# Mutating a nanobody against a DUF982 domain-containing protein

A helical methionine, flanked by charged and hydrophobic side chains, marked the binding site on the target, a DUF982 domain-containing protein from a Neorhizobium species. All structures and binding effects described here were computed, and none was measured.

Target sequence: MDNPKVATVKVRLPGEGAYRELTSIVDLADALMKEWPFEGSSPARYRARVKCLDAMNGLCGPEDARTAFIAACREAGIDFVSGWSVCLKRRSEF

Starting nanobody: QVQLVESGGGLVQAEGSLRLSCLVSGDTRVYLGLGWYRQAPGKQREFVARILLSERIDYADSVRGRFTISKDNSKKTLYLQMGSLQPEDTAVYYCRLDGRDDYWGQGTQVTVSS

Numbering runs sequentially along each chain, without an antibody scheme. Every mutation was in the binder, and each variant was built from and compared with the incumbent, the best design at that point.

## Arg56Lys and Asp98Ile

Arg56 in CDR2 lay near the target's like-charged Arg20 and Lys34, while Asp98 in CDR3 rested against target Met33. The variant's predicted grip was looser than before. Lys56 only grazed target Asp30, and Ile98 touched target Met33 and Arg49. Binder Val30 lost target Met56, but neither mutation could be blamed individually.

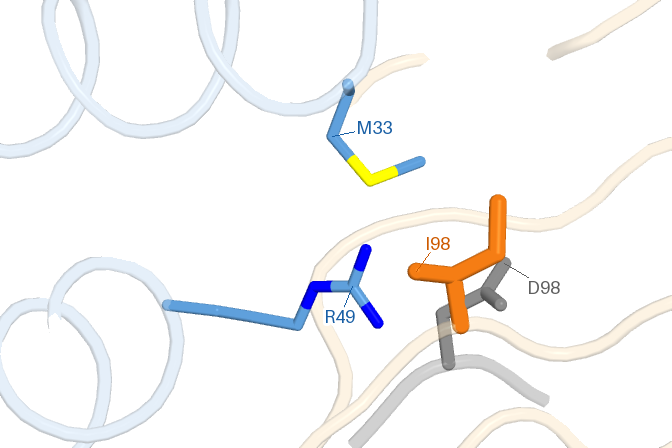
Asp98Ile beside target Met33 and Arg49, with the old side chain gray, the new one orange and target residues blue. In every panel, a dashed line is a polar contact in that particular model; the description keeps to bonds found in a majority of the models.

## Arg100Tyr

Arg100 in CDR3 touched target Leu53, formed a salt bridge with target Asp54 and hydrogen-bonded through its backbone to target Tyr46. By the model's reckoning, the variant bound about as well as the incumbent, which stayed. Tyr100 lay against target Val50, Leu53 and Asp54 and hydrogen-bonded to the target's Asp54 and Asn57, perhaps offsetting the lost salt bridge.

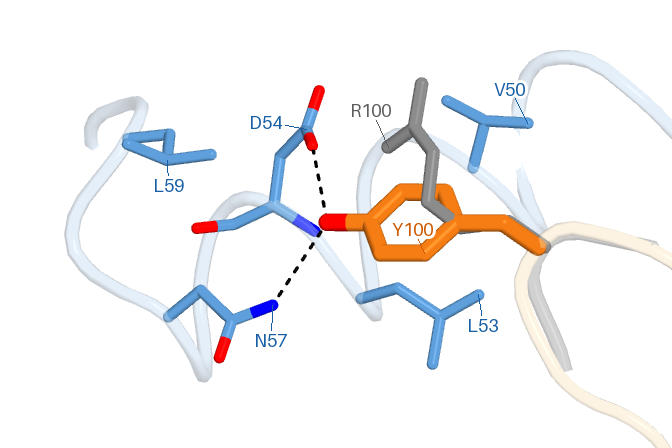
Arg100Tyr with target Val50, Leu53, Asp54 and Asn57.

## Ser54Arg

Ser54 in CDR2 hydrogen-bonded to target Asp30 through both backbone and side chain. Following Ser54Arg, predicted binding was reduced. Arg54 leaned on target Val26 and lost those bonds, although binder Arg56 now paired with Asp30. Close hydrogen bonding probably mattered more here than opposite charge.

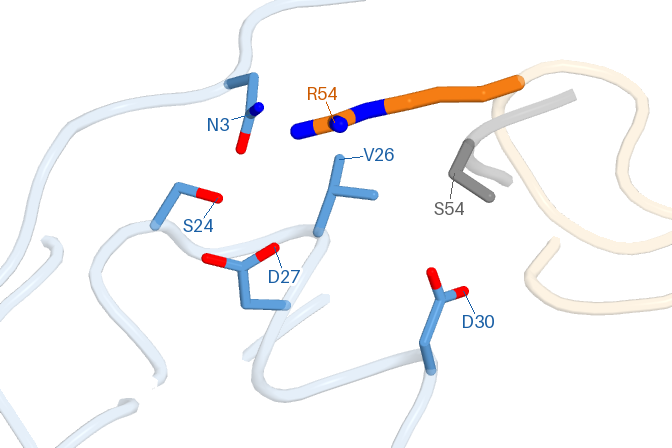
Ser54Arg with target Val26, Asp27 and Asp30.

## Val30Thr and Asp102Tyr

Val30 in CDR1 contacted target Leu53 and Met56, and Asp102 in CDR3 formed a salt bridge with target Arg49. The modelled grip loosened. Thr30 touched target Asn57 instead, while Tyr102 lay along Arg49 and hydrogen-bonded to it. The lost hydrophobic contacts, the lost salt bridge or both could have been responsible.

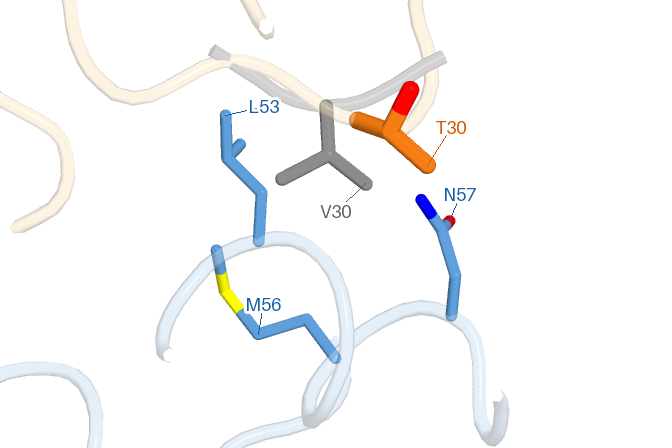
Val30Thr with target Leu53, Met56 and Asn57.

## Arg56Val and Asp98Ile

Arg56 sat near target Arg20 and Lys34, and Asp98 against target Met33. The model judged this variant a weaker binder than the incumbent. Val56 made no lasting contact, Ile98 stayed on Met33, and binder Gly99 lost its backbone bond to target Arg49. Both weaker variants at these positions shared Ile98, which cast suspicion on it without isolating it.

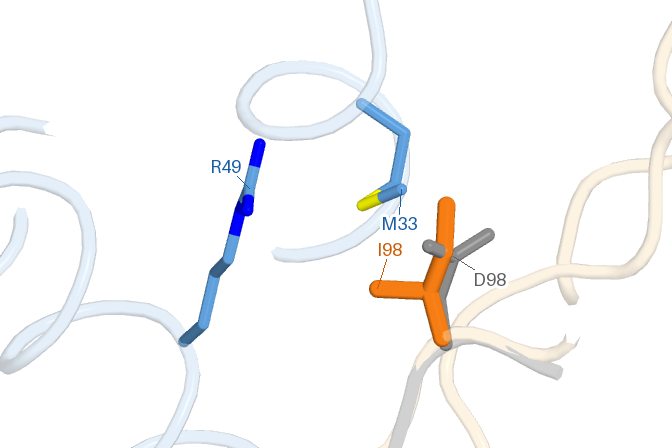
Asp98Ile with target Met33 and Arg49.

## Gly99Tyr

Gly99 in CDR3 offered only a backbone hydrogen bond to target Arg49. Following Gly99Tyr, predicted binding was enhanced, and the variant became the incumbent. Tyr99 kept that bond and settled against target Leu53. Covering the leucine with a ring apparently outweighed the loss of binder Val30's contact with it and of binder Arg100's bond to target Tyr46.

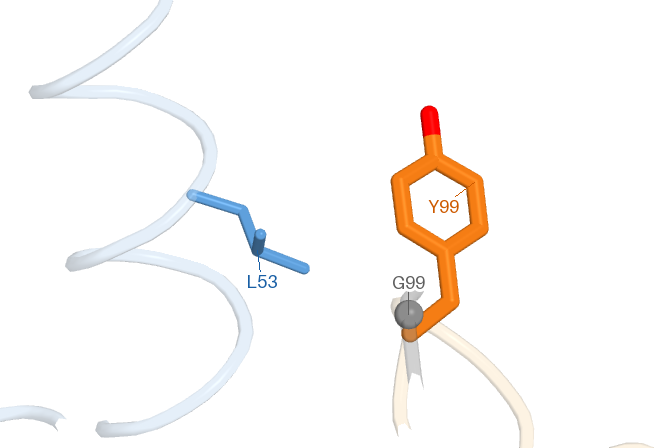
Gly99Tyr with target Leu53.

## Arg100Tyr and Asp102Tyr

Arg100 touched target Leu53 and paired with target Asp54, while Asp102 paired with target Arg49. The variant's computed grip was tighter, and both mutations were carried forward. Tyr100 spread across target Val50, Leu53 and Asp54, hydrogen-bonding to the target's Asp54 and Asn57, and Tyr102 contacted target Met33 and Arg49. Broader coverage plausibly helped, but neither mutation was tested alone alongside Tyr99.

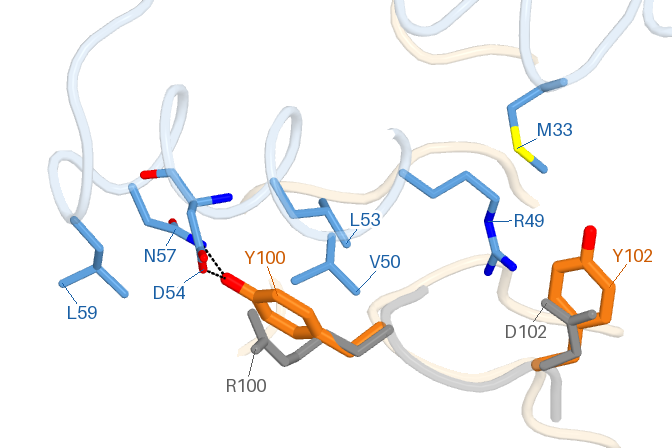
Arg100Tyr and Asp102Tyr with target Met33, Arg49, Val50, Leu53, Asp54 and Asn57.

## Gly33Ala

Gly33 in CDR1 had no consistent target contact. By the model's estimate, the variant was about as good a binder as the incumbent, and it was not kept. The added methyl group only brushed target Met33, probably too lightly to matter.

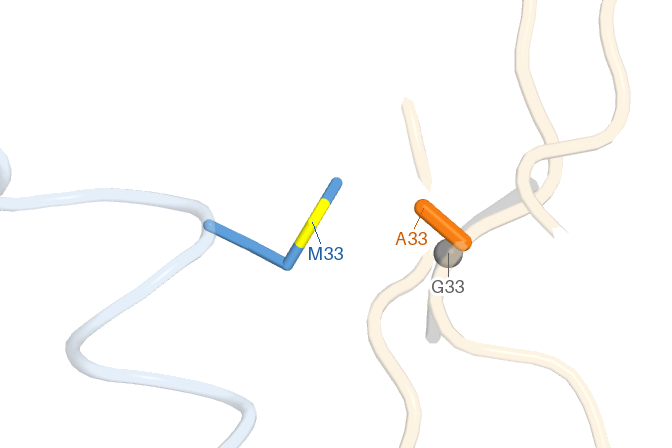
Gly33Ala with target Met33.

## Glu55Gly, Arg56Ser and Asp58Glu

In the incumbent's CDR2, Glu55 made no lasting contact, Arg56 paired with target Glu35 near target Arg20, and Asp58 formed a salt bridge with target Lys34. Predicted binding was essentially unaltered, so the incumbent stayed. Gly55 remained free, Ser56 skimmed target Asp30, and Glu58 preserved the bridge. Removing Arg56 may have cancelled an attraction and a repulsion together.

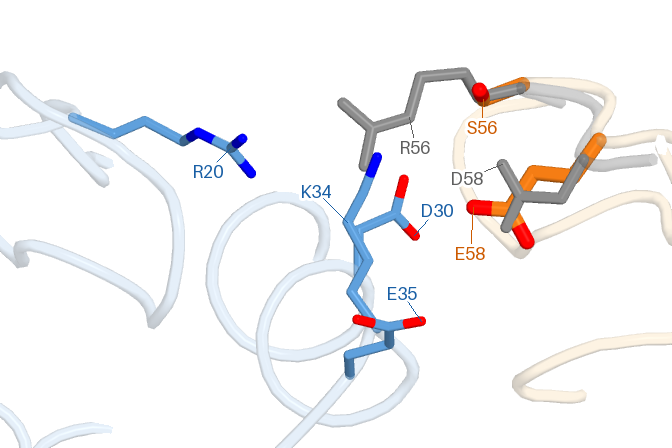
Arg56Ser and Asp58Glu with target Arg20, Asp30, Lys34 and Glu35.

## Gly33Ala, Asp58Glu and Tyr102Asp

Binder Gly33 lacked a regular partner, Asp58 paired with target Lys34, and Tyr102 lay against target Met33 and Arg49. The predicted grip tightened, making this variant the incumbent. Ala33 grazed Met33, Glu58 held Lys34, and Asp102 restored the salt bridge to Arg49. Binder Val30 and Leu52 also gained contact with target Met1 and Met33, respectively. The restored bridge was a plausible contributor, though its share was not isolated.

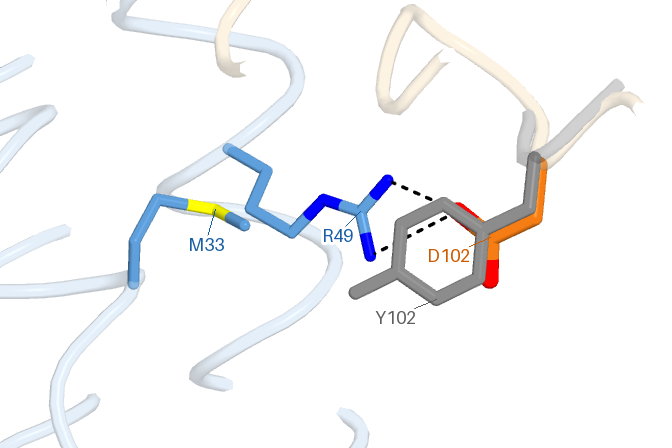
Tyr102Asp with target Met33 and Arg49.

## Val30Leu and Tyr99Phe

Val30 touched target Met1 and Met56, while Tyr99 covered target Leu53 and bonded through its backbone to target Arg49. The model rated the variant a far weaker binder than the incumbent. Leu30 lost Met1, but Phe99 retained the tyrosine's contacts. These modest differences did not explain so large a drop.

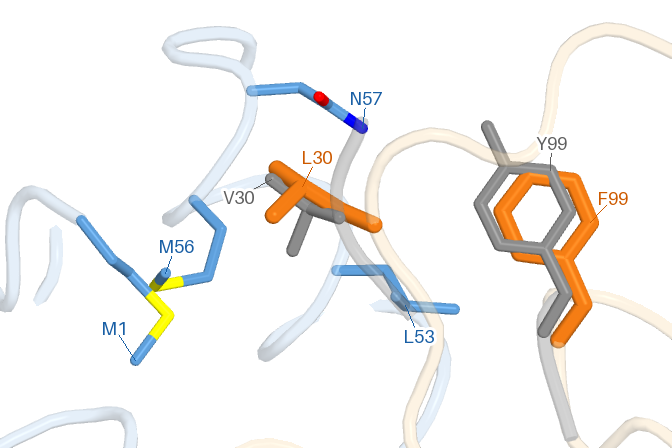
Val30Leu and Tyr99Phe with target Met1, Leu53 and Met56.

## Leu52Ala

Leu52 in CDR2 nestled against target Asp30 and Met33. Following Leu52Ala, predicted binding was greatly reduced. Ala52 scarcely reached Asp30 and lost Met33, suggesting that leucine's bulk had filled an important space against the helix.

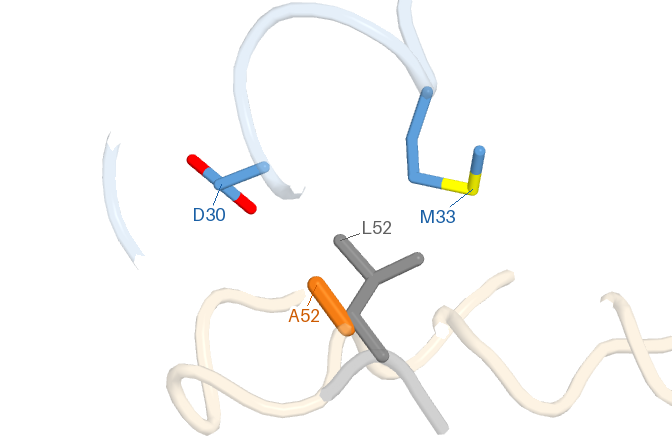
Leu52Ala with target Asp30 and Met33.

## Leu52Arg

The same leucine, lying on target Asp30 and Met33, was replaced by arginine. The modelled grip was much looser. Arg52 touched both residues and hydrogen-bonded to the Asp30 backbone, but binder Arg50 lost its bond to the Met33 backbone, and binder Glu58 its bridge to target Lys34. Together with the alanine result, this implied a need for nonpolar bulk of the right shape.

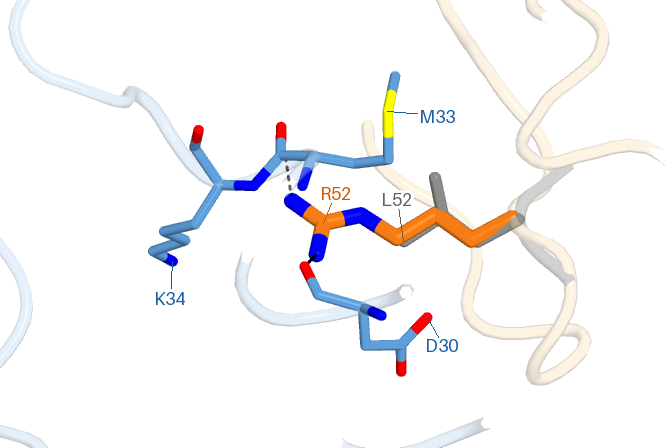
Leu52Arg with target Asp30, Met33 and Lys34.

## Glu55Gly, Ile57Pro and Asp98Glu

Glu55 and Ile57 in CDR2 had no stable partners, and Asp98 touched target Met33. By the model's reckoning, the variant roughly matched the incumbent, which remained. Gly55 and Pro57 stayed unengaged, and Glu98 retained Met33. Binder Tyr99 and Asp102 lost their bonds to target Arg49, while binder Leu53 gained a backbone bond to target Asp30.

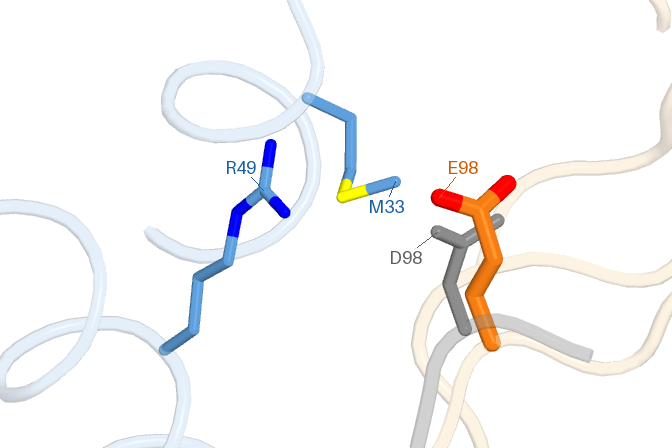
Asp98Glu with target Met33 and Arg49.

## Leu52Glu, Ser54Tyr and Tyr99Leu

Leu52 contacted target Asp30 and Met33, Ser54 hydrogen-bonded to Asp30, and Tyr99 engaged target Arg49 and Leu53. Following these mutations, predicted binding fell sharply. The variant could not be placed reliably, so its contacts were unknown. A carboxylate near Asp30 and a bulky ring replacing the serine were both plausible liabilities.

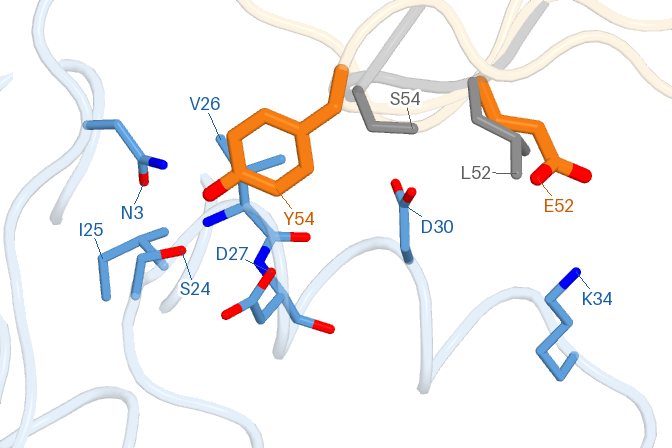
Ser54Tyr and Leu52Glu, overlaid on the incumbent's pose, with target Val26, Asp30 and Lys34.

## Ile57Pro and Asp98Glu

Ile57 made no persistent contact, and Asp98 rested on target Met33. The predicted grip was neither appreciably tighter nor looser, and the incumbent stood. Glu98 kept Met33, while binder Tyr99 and Asp102 again lost their bonds to target Arg49. The contacts did not reveal why this cost so little.

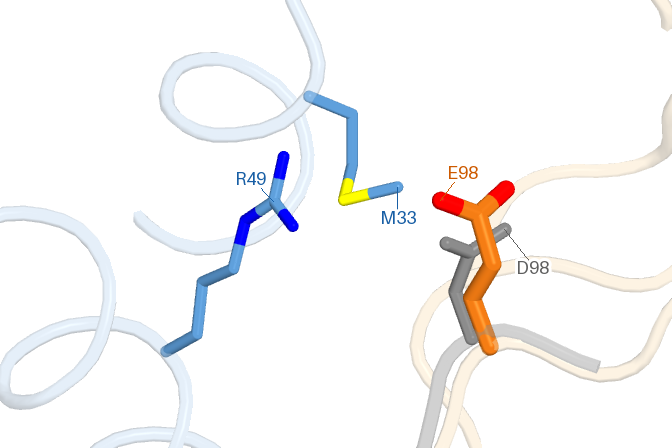
Asp98Glu with target Met33 and Arg49.

## Leu53Tyr and Ser54Lys

Binder Leu53 in CDR2 lay against target Val26 and Met56, and Ser54 bonded to target Asp30. The model ranked this variant a much weaker binder than the incumbent. Tyr53 kept the leucine's partners and added target Asp2, with which Lys54 formed a salt bridge. The position 54 bonds to Asp30 vanished, as with Ser54Arg, a likely cost, although the tyrosine may also have contributed.

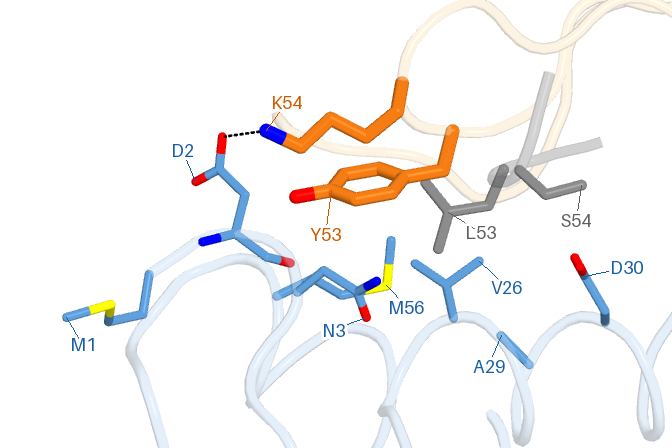
Leu53Tyr and Ser54Lys with target Asp2, Val26, Asp30 and Met56.

## Thr28Val, Ile57Pro and Asp98Glu

Thr28 in CDR1 and Ile57 had no regular target contacts, whereas Asp98 touched target Met33. Computed binding was about the same, leaving the incumbent in place. Val28 and Pro57 remained unengaged, Glu98 kept Met33, and the same bonds to target Arg49 were lost. Adding Thr28Val thus made no evident difference.

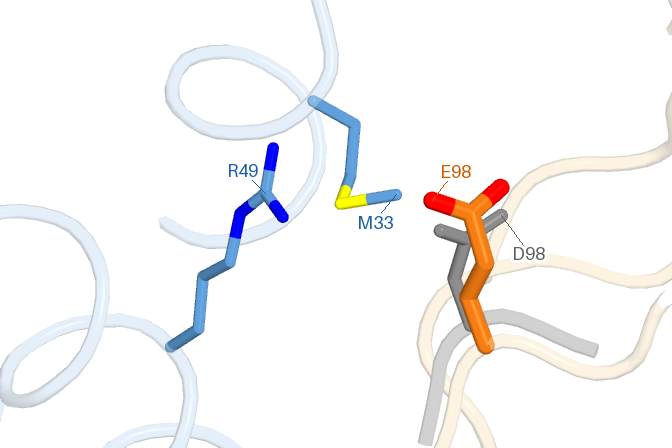
Asp98Glu with target Met33 and Arg49.

## Resulting design and site preferences

The best design carried Gly33Ala, Asp58Glu, Gly99Tyr and Arg100Tyr. It had a confidently modelled interface and was predicted to bind far better than the starting nanobody.

Final nanobody: QVQLVESGGGLVQAEGSLRLSCLVSGDTRVYLALGWYRQAPGKQREFVARILLSERIEYADSVRGRFTISKDNSKKTLYLQMGSLQPEDTAVYYCRLDYYDDYWGQGTQVTVSS

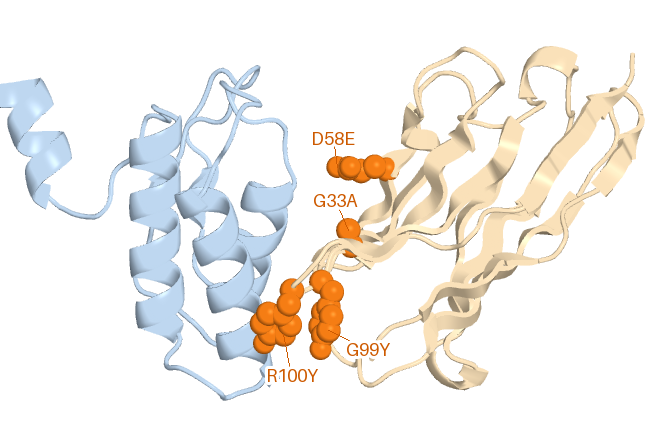
The final complex, with the target pale blue, the binder pale orange and side chains differing from the start as orange spheres.

The predictions favored covering the target's hydrophobic helical surface while satisfying the polar residues around it. In CDR2, that meant leucine at 52 against target Met33 and a small hydrogen-bonding serine at 54 for target Asp30. In CDR3, it meant tyrosine at 99 over target Leu53, the only gain traced to a single mutation, and probably tyrosine at 100 reaching target Asp54 and Asn57.

The favored design also placed acids at 58 and 102 opposite target Lys34 and Arg49, and aliphatic side chains at 30, 32 and 53 against target Met1, Val26, Met33, Leu53 and Met56, though none of these positions was tested alone. Binder positions 28, 55 and 57 appeared tolerant.

The predictions argued against shrinking or charging binder Leu52 and against long basic residues at 54. Less conclusively, they disfavored isoleucine at 98 and replacement of Val30, which were tried only alongside other mutations.